# Learning an Interface One Swap at a Time: A Minibinder on a DUF1795 Domain

The target is a DUF1795 domain-containing protein from Coriobacteriaceae. Structures and outcomes alike are computed here, not measured: "better" and "poorer" reflect a predicted interface, never a laboratory affinity.

Target sequence: MDTTMIVSVDDVRLAVPADFRPMNSDEISGHYGSFKLNEAFIQDADRAYLAIQFGEQALGQDGVTQRIDECERVYRRMSPGFVMGEKRLYTGGDAETAALSFKSNALDRDLLNMLAISSMAGKELFLLLTCNIEDAQRYIPIFTAMVESLRLESTDC

Starting design, a 66-residue helical minibinder: MKTKKEKIKEFLKKIKENPEEFKEVLLNSDSLAYPPVYALFKDNPELREEFVKEILKEYKKLKEEE

Structure prediction before any mutation:
């Protein structure tokens, strides 16, 4: 359960649970539509999903709090069944990361959504982990560990 | 627990209450800055067909009341 694998996205690395597998293109299209994700993973047994994407905007480390607040406004207004969870700031690694969690409704289930925005070498990086609301106790620590594992390959060796 | 029909009504309510953000979400639905749930309607023909029909009905009613 605590076994992880290292996932690389450009020069960024993070630890992802080893029981997450890459989604194929049909699965990505069916879940995320035409989103241009860098990586997408599924945990088949729990139907938990992880999406990783570099955004198009430059983002400095001092901007992550404002950026997550901007995204929160859209997610709140447009996510059916939105119930705000927690906001959190992560400052202990190569990146400053802001995160928020919220409940929402999918047609076949109710979801916990965990969104993180990192400043990685001046670029914004999104992480979105989505799971059944019933699995929150399992996935909140998993999401936290993934965010805390974010690092740049080009940092000092 | 909410039915599928009740959940579709909640999606429609969000759209009707926030028309400019809905347009922005659809136009920019390749970024996680926006909720991916609407991308599902965009690329799921069965749900999109039901969804579009409901939207067009409501839009036509609003236009006729003006």
């Amino acid at each position: 359960m605590d076994t992880t694998m290292i996932v690389s996205v450009d020069d960024v690395r993070l630890a992802v649970p080893a029981d997450f597998r890459p989604m194929n293109s049909d699965e990505i299209s069916g879940h995320y539509g035409s989103f241009k994700l860098n990586e997408a993973f599924i945990q088949d047994a729990d139907r938990a999903y992880l999406a990783i994407q570099f955004g198009e905007q430059a983002l400095g480390q001092d901007g992550v709090t404002q950026r997550i607040d901007e995204c929160e406004r859209v997610y709140r207004r447009m996510s059916p069944g939105f119930v705000m969870g927690e906001k959190r700031l992560y400052t202990g690694g190569d990146a400053e990361t802001a995160a928020l969690s919220f409940k929402s409704n999918a047609l076949d289930r109710d979801l916990l959504n965990m969104l993180a925005i990192s400043s990685m070498a001046g670029k914004e990086l999104f992480l979105l982990l989505t799971c059944n609301i019933e699995d929150a106790q399992r996935y909140i620590p998993i999401f936290t560990a993934m965010v805390e594992s974010l690092r740049l390959e080009s940092t000092d060796c | 627990m909410k039915t599928k029909k009740e959940k579709i009504k909640e999606f429609l309510k969000k759209i009707k209450e926030n028309p400019e953000e809905f347009k922005e979400v659809l136009l920019n639905s390749d970024s996680l800055a926006y909720p991916p749930v609407y991308a599902l309607f965009k690329d799921n023909p069965e749900l999109r067909e039901e969804f579009v029909k409901e939207i067009l009905k409501e839009y036509k009613k609003l236009k006729e009341e003006e």

The starting design sits with two of its helices doing most of the work. In helix 1, Lys7 forms a salt bridge with target Asp110 and lies along target Leu107, while Lys14 reaches the target's 76–80 stretch. In helix 3, Leu32 enters a largely nonpolar patch formed by target Phe35, Leu37, Ala51, Phe126 and Leu128. Between them, helix 2 meets target Arg77 and Met78, and a loop near binder Asp43 follows target Gly33 and Ser34. Each swap below is made on the running best, which at first is this design.

## 1. K14H/A39Q

Q: Lys14, in helix 1, hydrogen-bonds through its side chain to the backbone of target Arg76 and lies along Arg77 to Pro80. Ala39, in a loop, touches target Phe35. What happens when they become histidine and glutamine?

A: The mutant is a poorer predicted binder, so the running best stays. Its placement is too uncertain to read new contacts. Histidine is shorter than lysine and may not span the same stretch, but the two swaps cannot be separated.

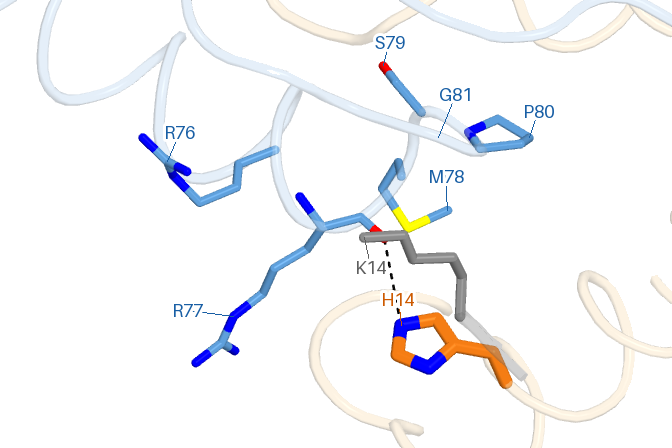
K14H beside target Arg76, Arg77, Met78, Ser79 and Pro80, with the old side chain gray, the new one orange and the target's residues blue. Here and below, any dashes link polar atoms that lie close in one sampled model; a bond that most other predictions lack is treated as absent in the text.

## 2. Y34R

Q: Tyr34, in helix 3, rests on target Val74, and its backbone hydrogen-bonds to target Tyr75. Can arginine take over?

A: This mutant is predicted to bind more weakly, and the running best is unchanged. No dependable new contacts emerge. A likely reason is that a charged side chain suits nonpolar Val74 less well than an aromatic ring does.

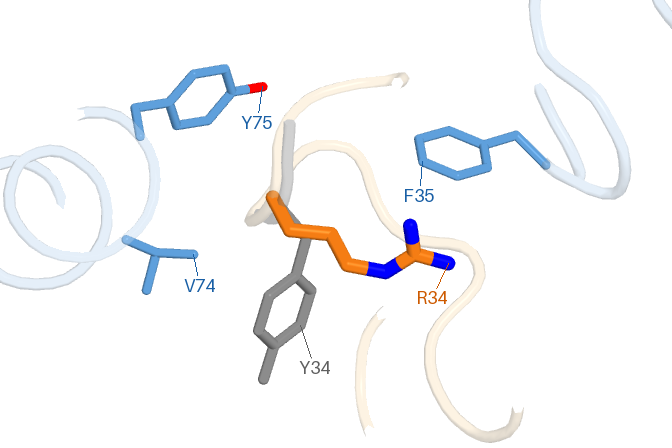
Y34R near target Phe35, Val74 and Tyr75.

## 3. N44H

Q: Asn44 sits in a loop and has no lasting contact with the target. Does histidine find something useful there?

A: It finds a contact, yet the mutant is a poorer predicted binder and is set aside. His44 touches target Leu107, Asn18 gains a hydrogen bond to target Arg77, and Ala39 pairs backbone to backbone with target His31. These gains don't explain the decline.

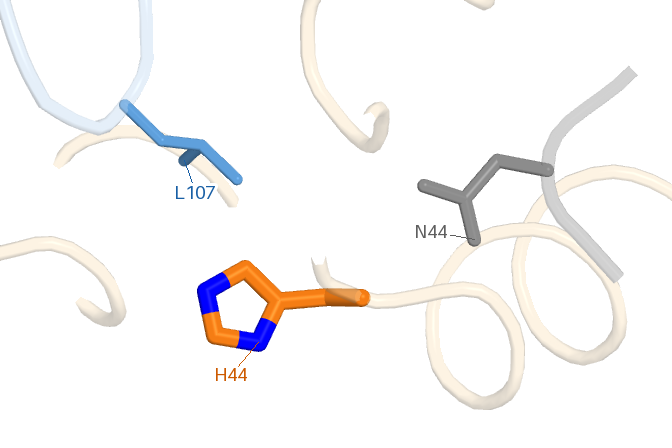
N44H near target Leu107, with the old binder laid onto the new pose.

## 4. K23Y

Q: Lys23, in helix 2, also has no lasting target contact. What might tyrosine change?

A: The mutant is a better predicted binder and becomes the running best, carrying K23Y forward. Tyr23 itself still touches nothing on the target. Around it, Val25 now meets target Met78 and Asp30 meets target Lys36, while Asn18 lets go of Arg77 and Glu21 of Met78. The contacts show no direct cause.

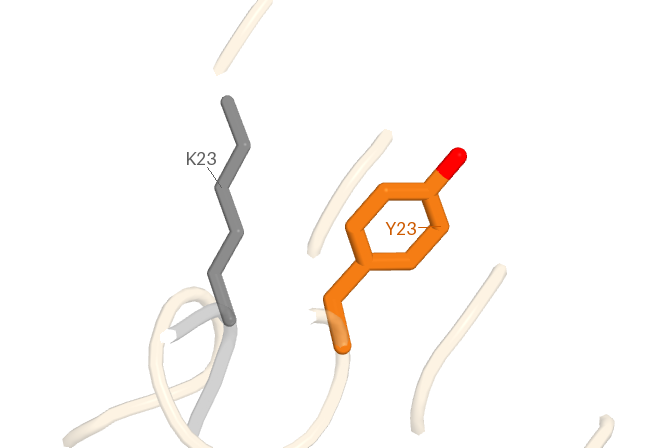
K23Y in helix 2, with no target residue close enough to be drawn.

## 5. L32I/Y34N/P36R

Q: All three positions lie in helix 3. Leu32 fills the patch around target Phe35, Leu37, Ala51, Gln53, Phe126 and Leu128; Tyr34 rests on Val74; Pro36 touches target Tyr32, Phe35 and Leu128. How does the helix fare with isoleucine, asparagine and arginine?

A: Much worse: the mutant is a far poorer predicted binder, and the running best stands. The new side chains have no reliable placement. Adding polarity and charge to a mostly nonpolar surface is a plausible cause, though no single swap can be blamed.

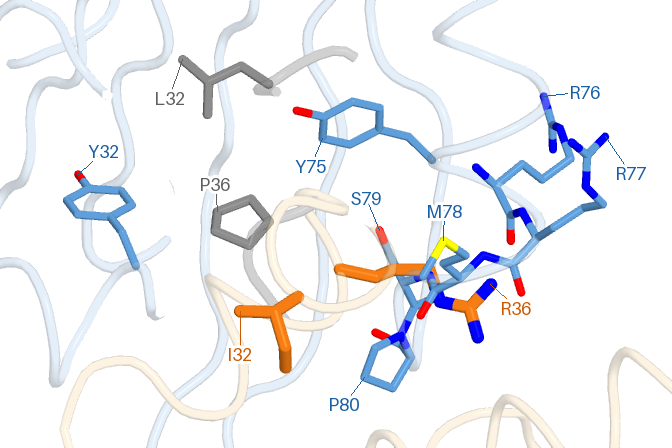
L32I and P36R near target Tyr32 and the Tyr75 to Pro80 stretch, with the mutant laid onto the earlier pose.

## 6. D30W

Q: Asp30, in the loop before helix 3, touches target Phe35 and Lys36, and its backbone hydrogen-bonds to Lys36 and Gln53. Its charge also lies close to that of target Glu56. Is a large aromatic residue welcome instead?

A: Not in the predictions. The mutant is predicted to bind far more weakly, so Asp30 remains. The new pose is unreliable; tryptophan's bulk may be too much for this close-fitting loop, even though it removes the like charge near Glu56.

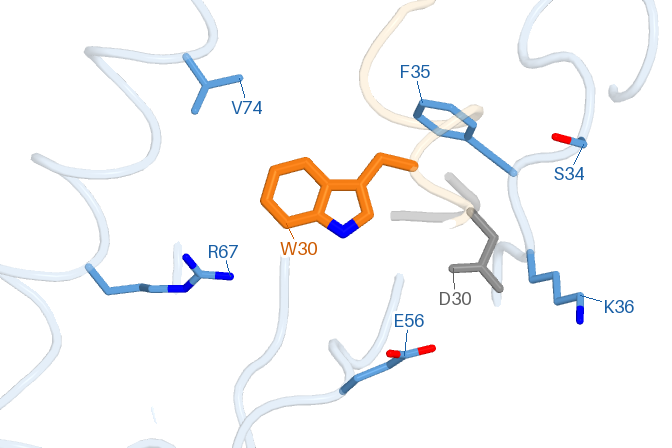
D30W near target Ser34, Phe35, Lys36 and Glu56, with the mutant laid onto the earlier pose.

## 7. K7L

Q: Lys7, in helix 1, forms a salt bridge with target Asp110, hydrogen-bonds through its side chain to the backbone of Ala106 and Leu107, and touches Asn105 and Leu107. Would a purely nonpolar side chain serve as well?

A: The mutant is a poorer predicted binder, and Lys7 is kept. Leu7 touches target Pro80 and Leu107, but Lys4 and Ile8 both lose Leu107. The likely cost is the charge pairing with Asp110, which leucine cannot provide.

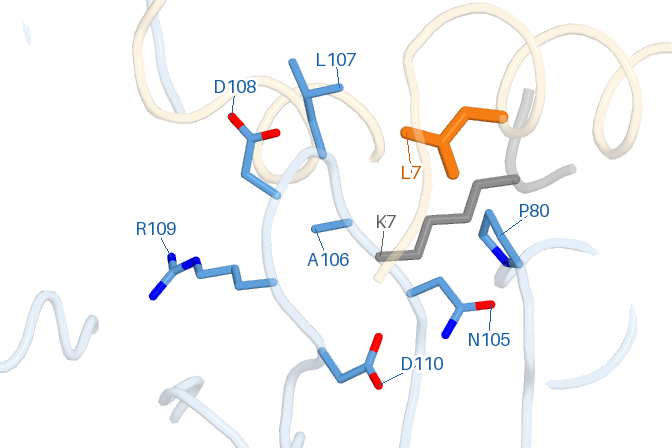
K7L near target Pro80, Asn105, Ala106, Leu107 and Asp110.

## 8. V25A/S29N/R48G

Q: Val25, in helix 2, touches target Phe35 and Met78. The backbone of Ser29 hydrogen-bonds to target Ser34, and Arg48, in helix 4, only grazes Gly30. What follows from alanine, asparagine and glycine?

A: A large predicted loss follows, and the running best holds. The model offers no trustworthy new contacts. Alanine gives Phe35 and Met78 less nonpolar surface than valine, which may contribute, but the three effects remain tangled.

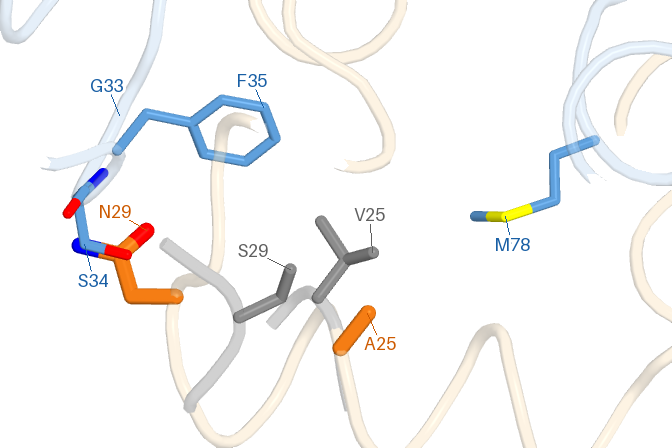
V25A and S29N near target Gly33, Ser34, Phe35 and Met78, with the mutant laid onto the earlier pose.

## 9. F11E/K14I/A39D

Q: In helix 1, Phe11 touches target Pro80, and Lys14 touches Ser79 and Pro80 while hydrogen-bonding to the backbone of Arg76. Ala39 pairs backbone to backbone with target His31. Can glutamate, isoleucine and aspartate replace them?

A: The mutant is a far poorer predicted binder, and none of the swaps is kept. Glu11 still reaches Pro80 and Asp39 gains a hydrogen bond to target Ser104, but Ile14 has no lasting contact. Isoleucine cannot replace lysine's side-chain hydrogen bond, one possible part of the loss.

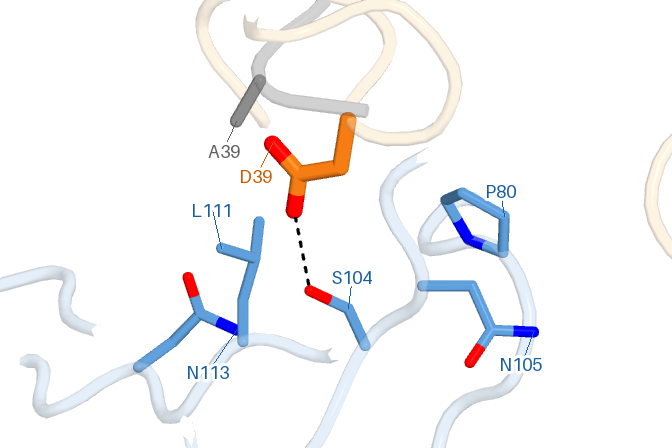
A39D near target Pro80, Ser104 and Asn105, with the old binder laid onto the new pose.

## 10. K7S/P36D

Q: Lys7 still holds target Asp110, and Pro36 still touches target Tyr32, Phe35 and Leu128. What if they become serine and aspartate?

A: Predicted binding weakens greatly, and the running best is retained. New contacts cannot be read with confidence. Serine lacks lysine's charge, and aspartate puts a charge among largely nonpolar neighbors; either or both could matter.

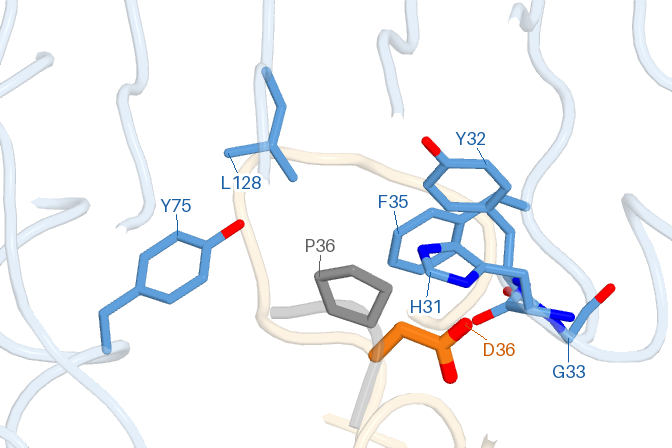
P36D near target Tyr32, Phe35, Tyr75 and Leu128.

## 11. N18F/P35S

Q: Asn18, in the loop between helices 1 and 2, just brushes target Arg77. Pro35, in helix 3, touches target Tyr75 and Met78. How do phenylalanine and serine compare?

A: Together they give a better predicted binder, and both enter the running best. Phe18 makes a fuller contact with Arg77, Ser35 turns to target Phe35, and Leu32 adds Tyr32 and Ile52. Phenylalanine's larger surface may help at Arg77, but the pair's separate shares are unknown.

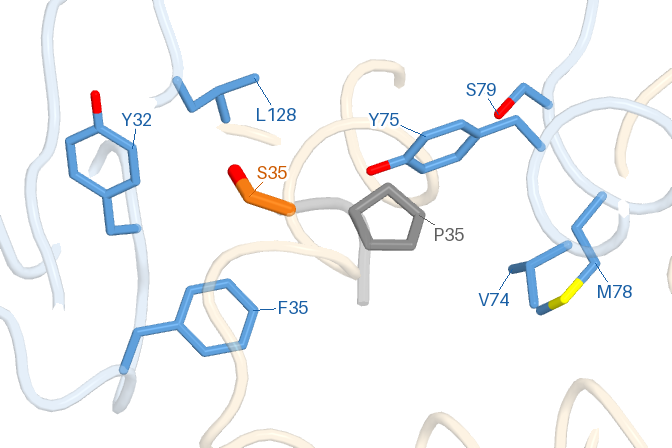
P35S near target Phe35, Tyr75, Met78 and Leu128.

## 12. F18L/D30A/S31Q

Q: Phe18 now covers target Arg77, the backbone of Asp30 hydrogen-bonds to Gln53, and Ser31 lies at the edge of Phe35, Gln53 and Phe126. Do leucine, alanine and glutamine preserve this?

A: The prediction falls sharply, leaving the running best in place. No new contact is dependable. Leucine lacks phenylalanine's aromatic ring and glutamine is bulkier than serine, but the combination hides which change matters.

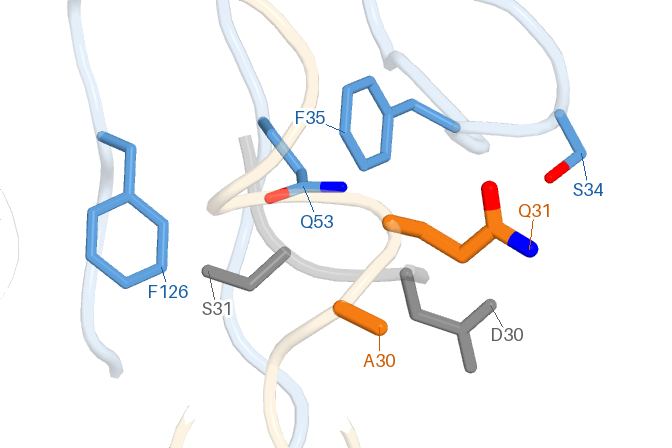
D30A and S31Q near target Ser34, Phe35, Gln53 and Phe126, with the mutant laid onto the earlier pose.

## 13. P36E

Q: Pro36 now touches target Tyr75, Phe102, Asn113 and Leu128. Can glutamate, tested alone, sit here?

A: The mutant is a far poorer predicted binder, so Pro36 stays. Its new pose is uncertain. With only one swap made, the loss belongs to this position, probably because a negative charge is poorly matched to mostly nonpolar surroundings.

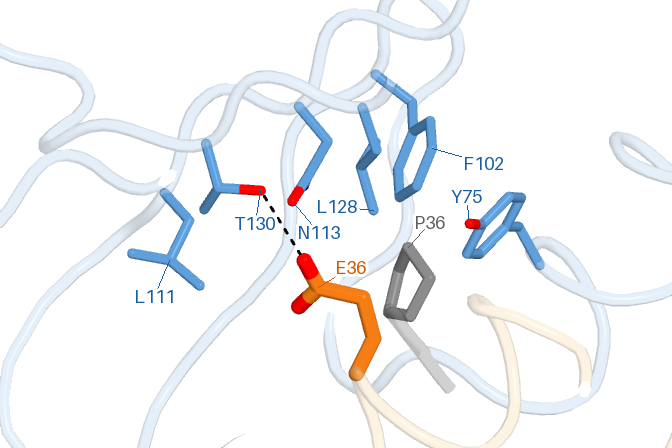
P36E near target Tyr75, Phe102, Asn113 and Leu128.

## 14. E21Y/D30N/S35N

Q: Glu21, in helix 2, forms a salt bridge with target Arg77. The backbone of Asp30 hydrogen-bonds to Gln53, and Ser35 touches Phe35. What do tyrosine, asparagine and asparagine do?

A: They make a poorer predicted binder, and the running best continues. Tyr21 moves to target Val74 and Met78, Asn30 keeps the Gln53 bond, and Asn35 touches Tyr32 and Phe35. Losing the charge pairing with Arg77 may count against the mutant, though the other swaps could contribute.

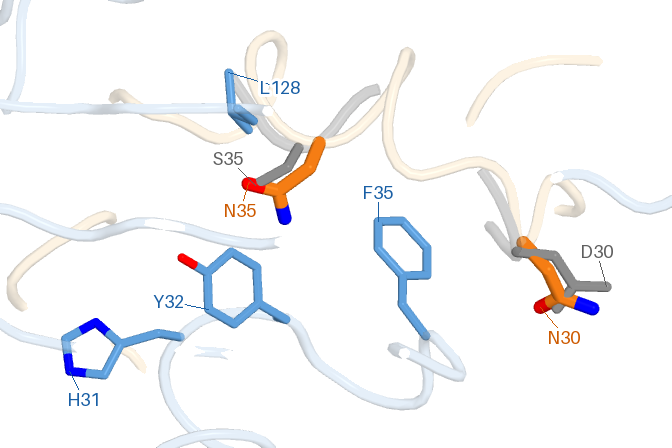
D30N and S35N near target His31, Tyr32, Phe35 and Leu128.

## 15. K7A/L40F/L47S

Q: Lys7 pairs with target Asp110; Leu40, in a loop, touches Pro80, Asn105, Ala106 and Leu107; Leu47, in helix 4, touches Leu107. Can alanine, phenylalanine and serine hold this region?

A: The mutant is predicted to bind far more weakly and is not adopted. The binder shifts on the target. Phe40 keeps all of Leu40's contacts, but Ala7 scarcely meets Leu107, Ser47 misses it, and Lys4 and Ile8 lose it too. Lost charge and nonpolar surface are likely contributors.

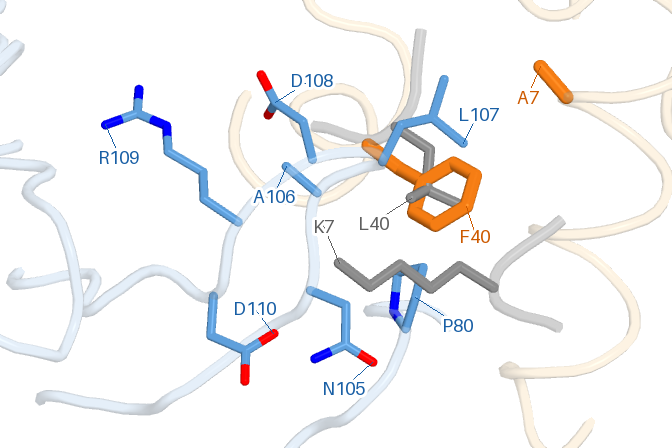
K7A and L40F near target Pro80, Asn105, Leu107 and Asp110.

## 16. K4E/K7R/Y38Q

Q: Lys4 touches target Leu107, Lys7 holds Asp110, and Tyr38, in helix 3, has no lasting contact. What do glutamate, arginine and glutamine bring?

A: The mutant is a better predicted binder, and all three swaps join the running best. Arg7 keeps the Asp110 salt bridge and hydrogen-bonds to the backbone of Ala106 and Arg109. Glu4 still touches Leu107, Gln38 meets Phe35, and Lys42 bonds to the backbone of His31. Arginine's retained positive charge fits this site, but credit belongs to the set.

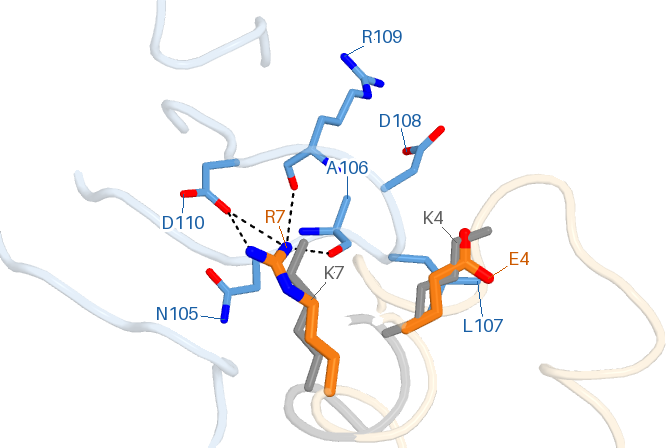
K4E and K7R near target Asn105, Ala106, Leu107, Arg109 and Asp110.

## 17. S35M

Q: Ser35 touches target Phe35. Would the longer, nonpolar methionine do more?

A: It touches more, adding Tyr32 and Leu128, yet the mutant is a far poorer predicted binder and Ser35 stays. Lys42 and Asp43 lose their hydrogen bonds to the Gly30 and His31 region, and Lys42 comes near like-charged Arg109. Methionine's extra bulk may disturb the fit nearby.

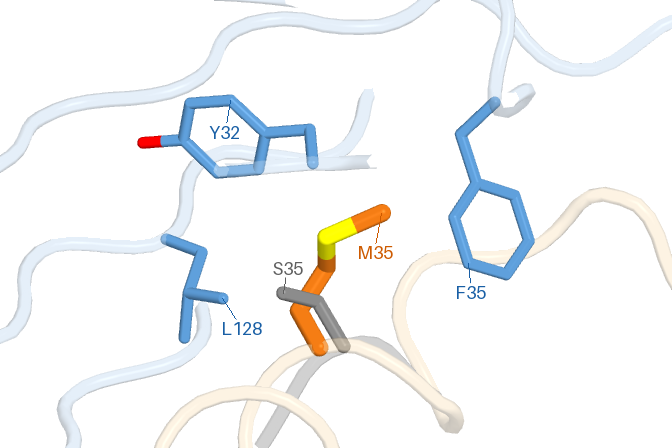
S35M near target Tyr32, Phe35 and Leu128.

## The final design

The overall best is the running best from section 16, carrying K4E, K7R, N18F, K23Y, P35S and Y38Q. It is a far better predicted binder than the starting design.

Final design: MKTEKERIKEFLKKIKEFPEEFYEVLLNSDSLAYSPVQALFKDNPELREEFVKEILKEYKKLKEEE

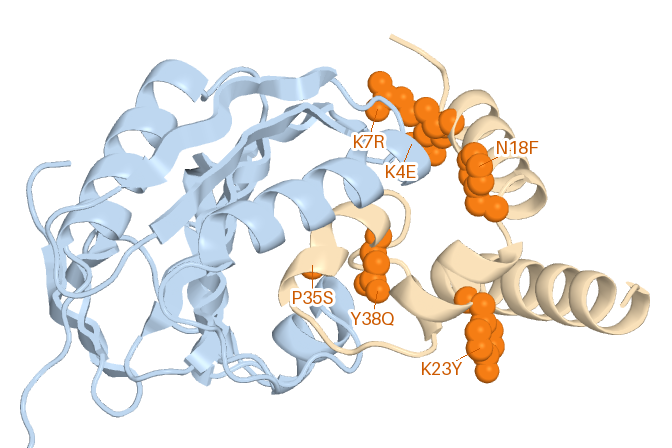
The whole final complex, with the target pale blue, the binder pale orange and the side chains that differ from the start shown as orange spheres.

## What this target wants from a binder

The predictions favor a positive side chain at position 7, facing target Asp110. Leucine alone is poorer there, serine and alanine fail in combinations, and arginine appears in a successful set. Around it, Ile8, Leu40 and Leu47 supply nonpolar contact with target Leu107.

In helix 3, Leu32 fills the nonpolar patch and Pro36 extends it. Avoid charge at 36: glutamate fails alone, while arginine and aspartate fail in company. Keep tyrosine at 34 rather than arginine. At 35, small serine is favored over methionine; asparagine's part in a poorer trio is unresolved.

Near target Arg77, the design pairs the negative charge of Glu21 with aromatic Phe18, though neither is tested alone. Lys14 reaches the neighboring backbone, and both combinations that replace it do worse. Avoid tryptophan at 30, where the tight loop bonds to Gln53 through its backbone.

Finally, don't simply count contacts. N44H and S35M each add some and are predicted to do worse, while K23Y helps without touching the target at all.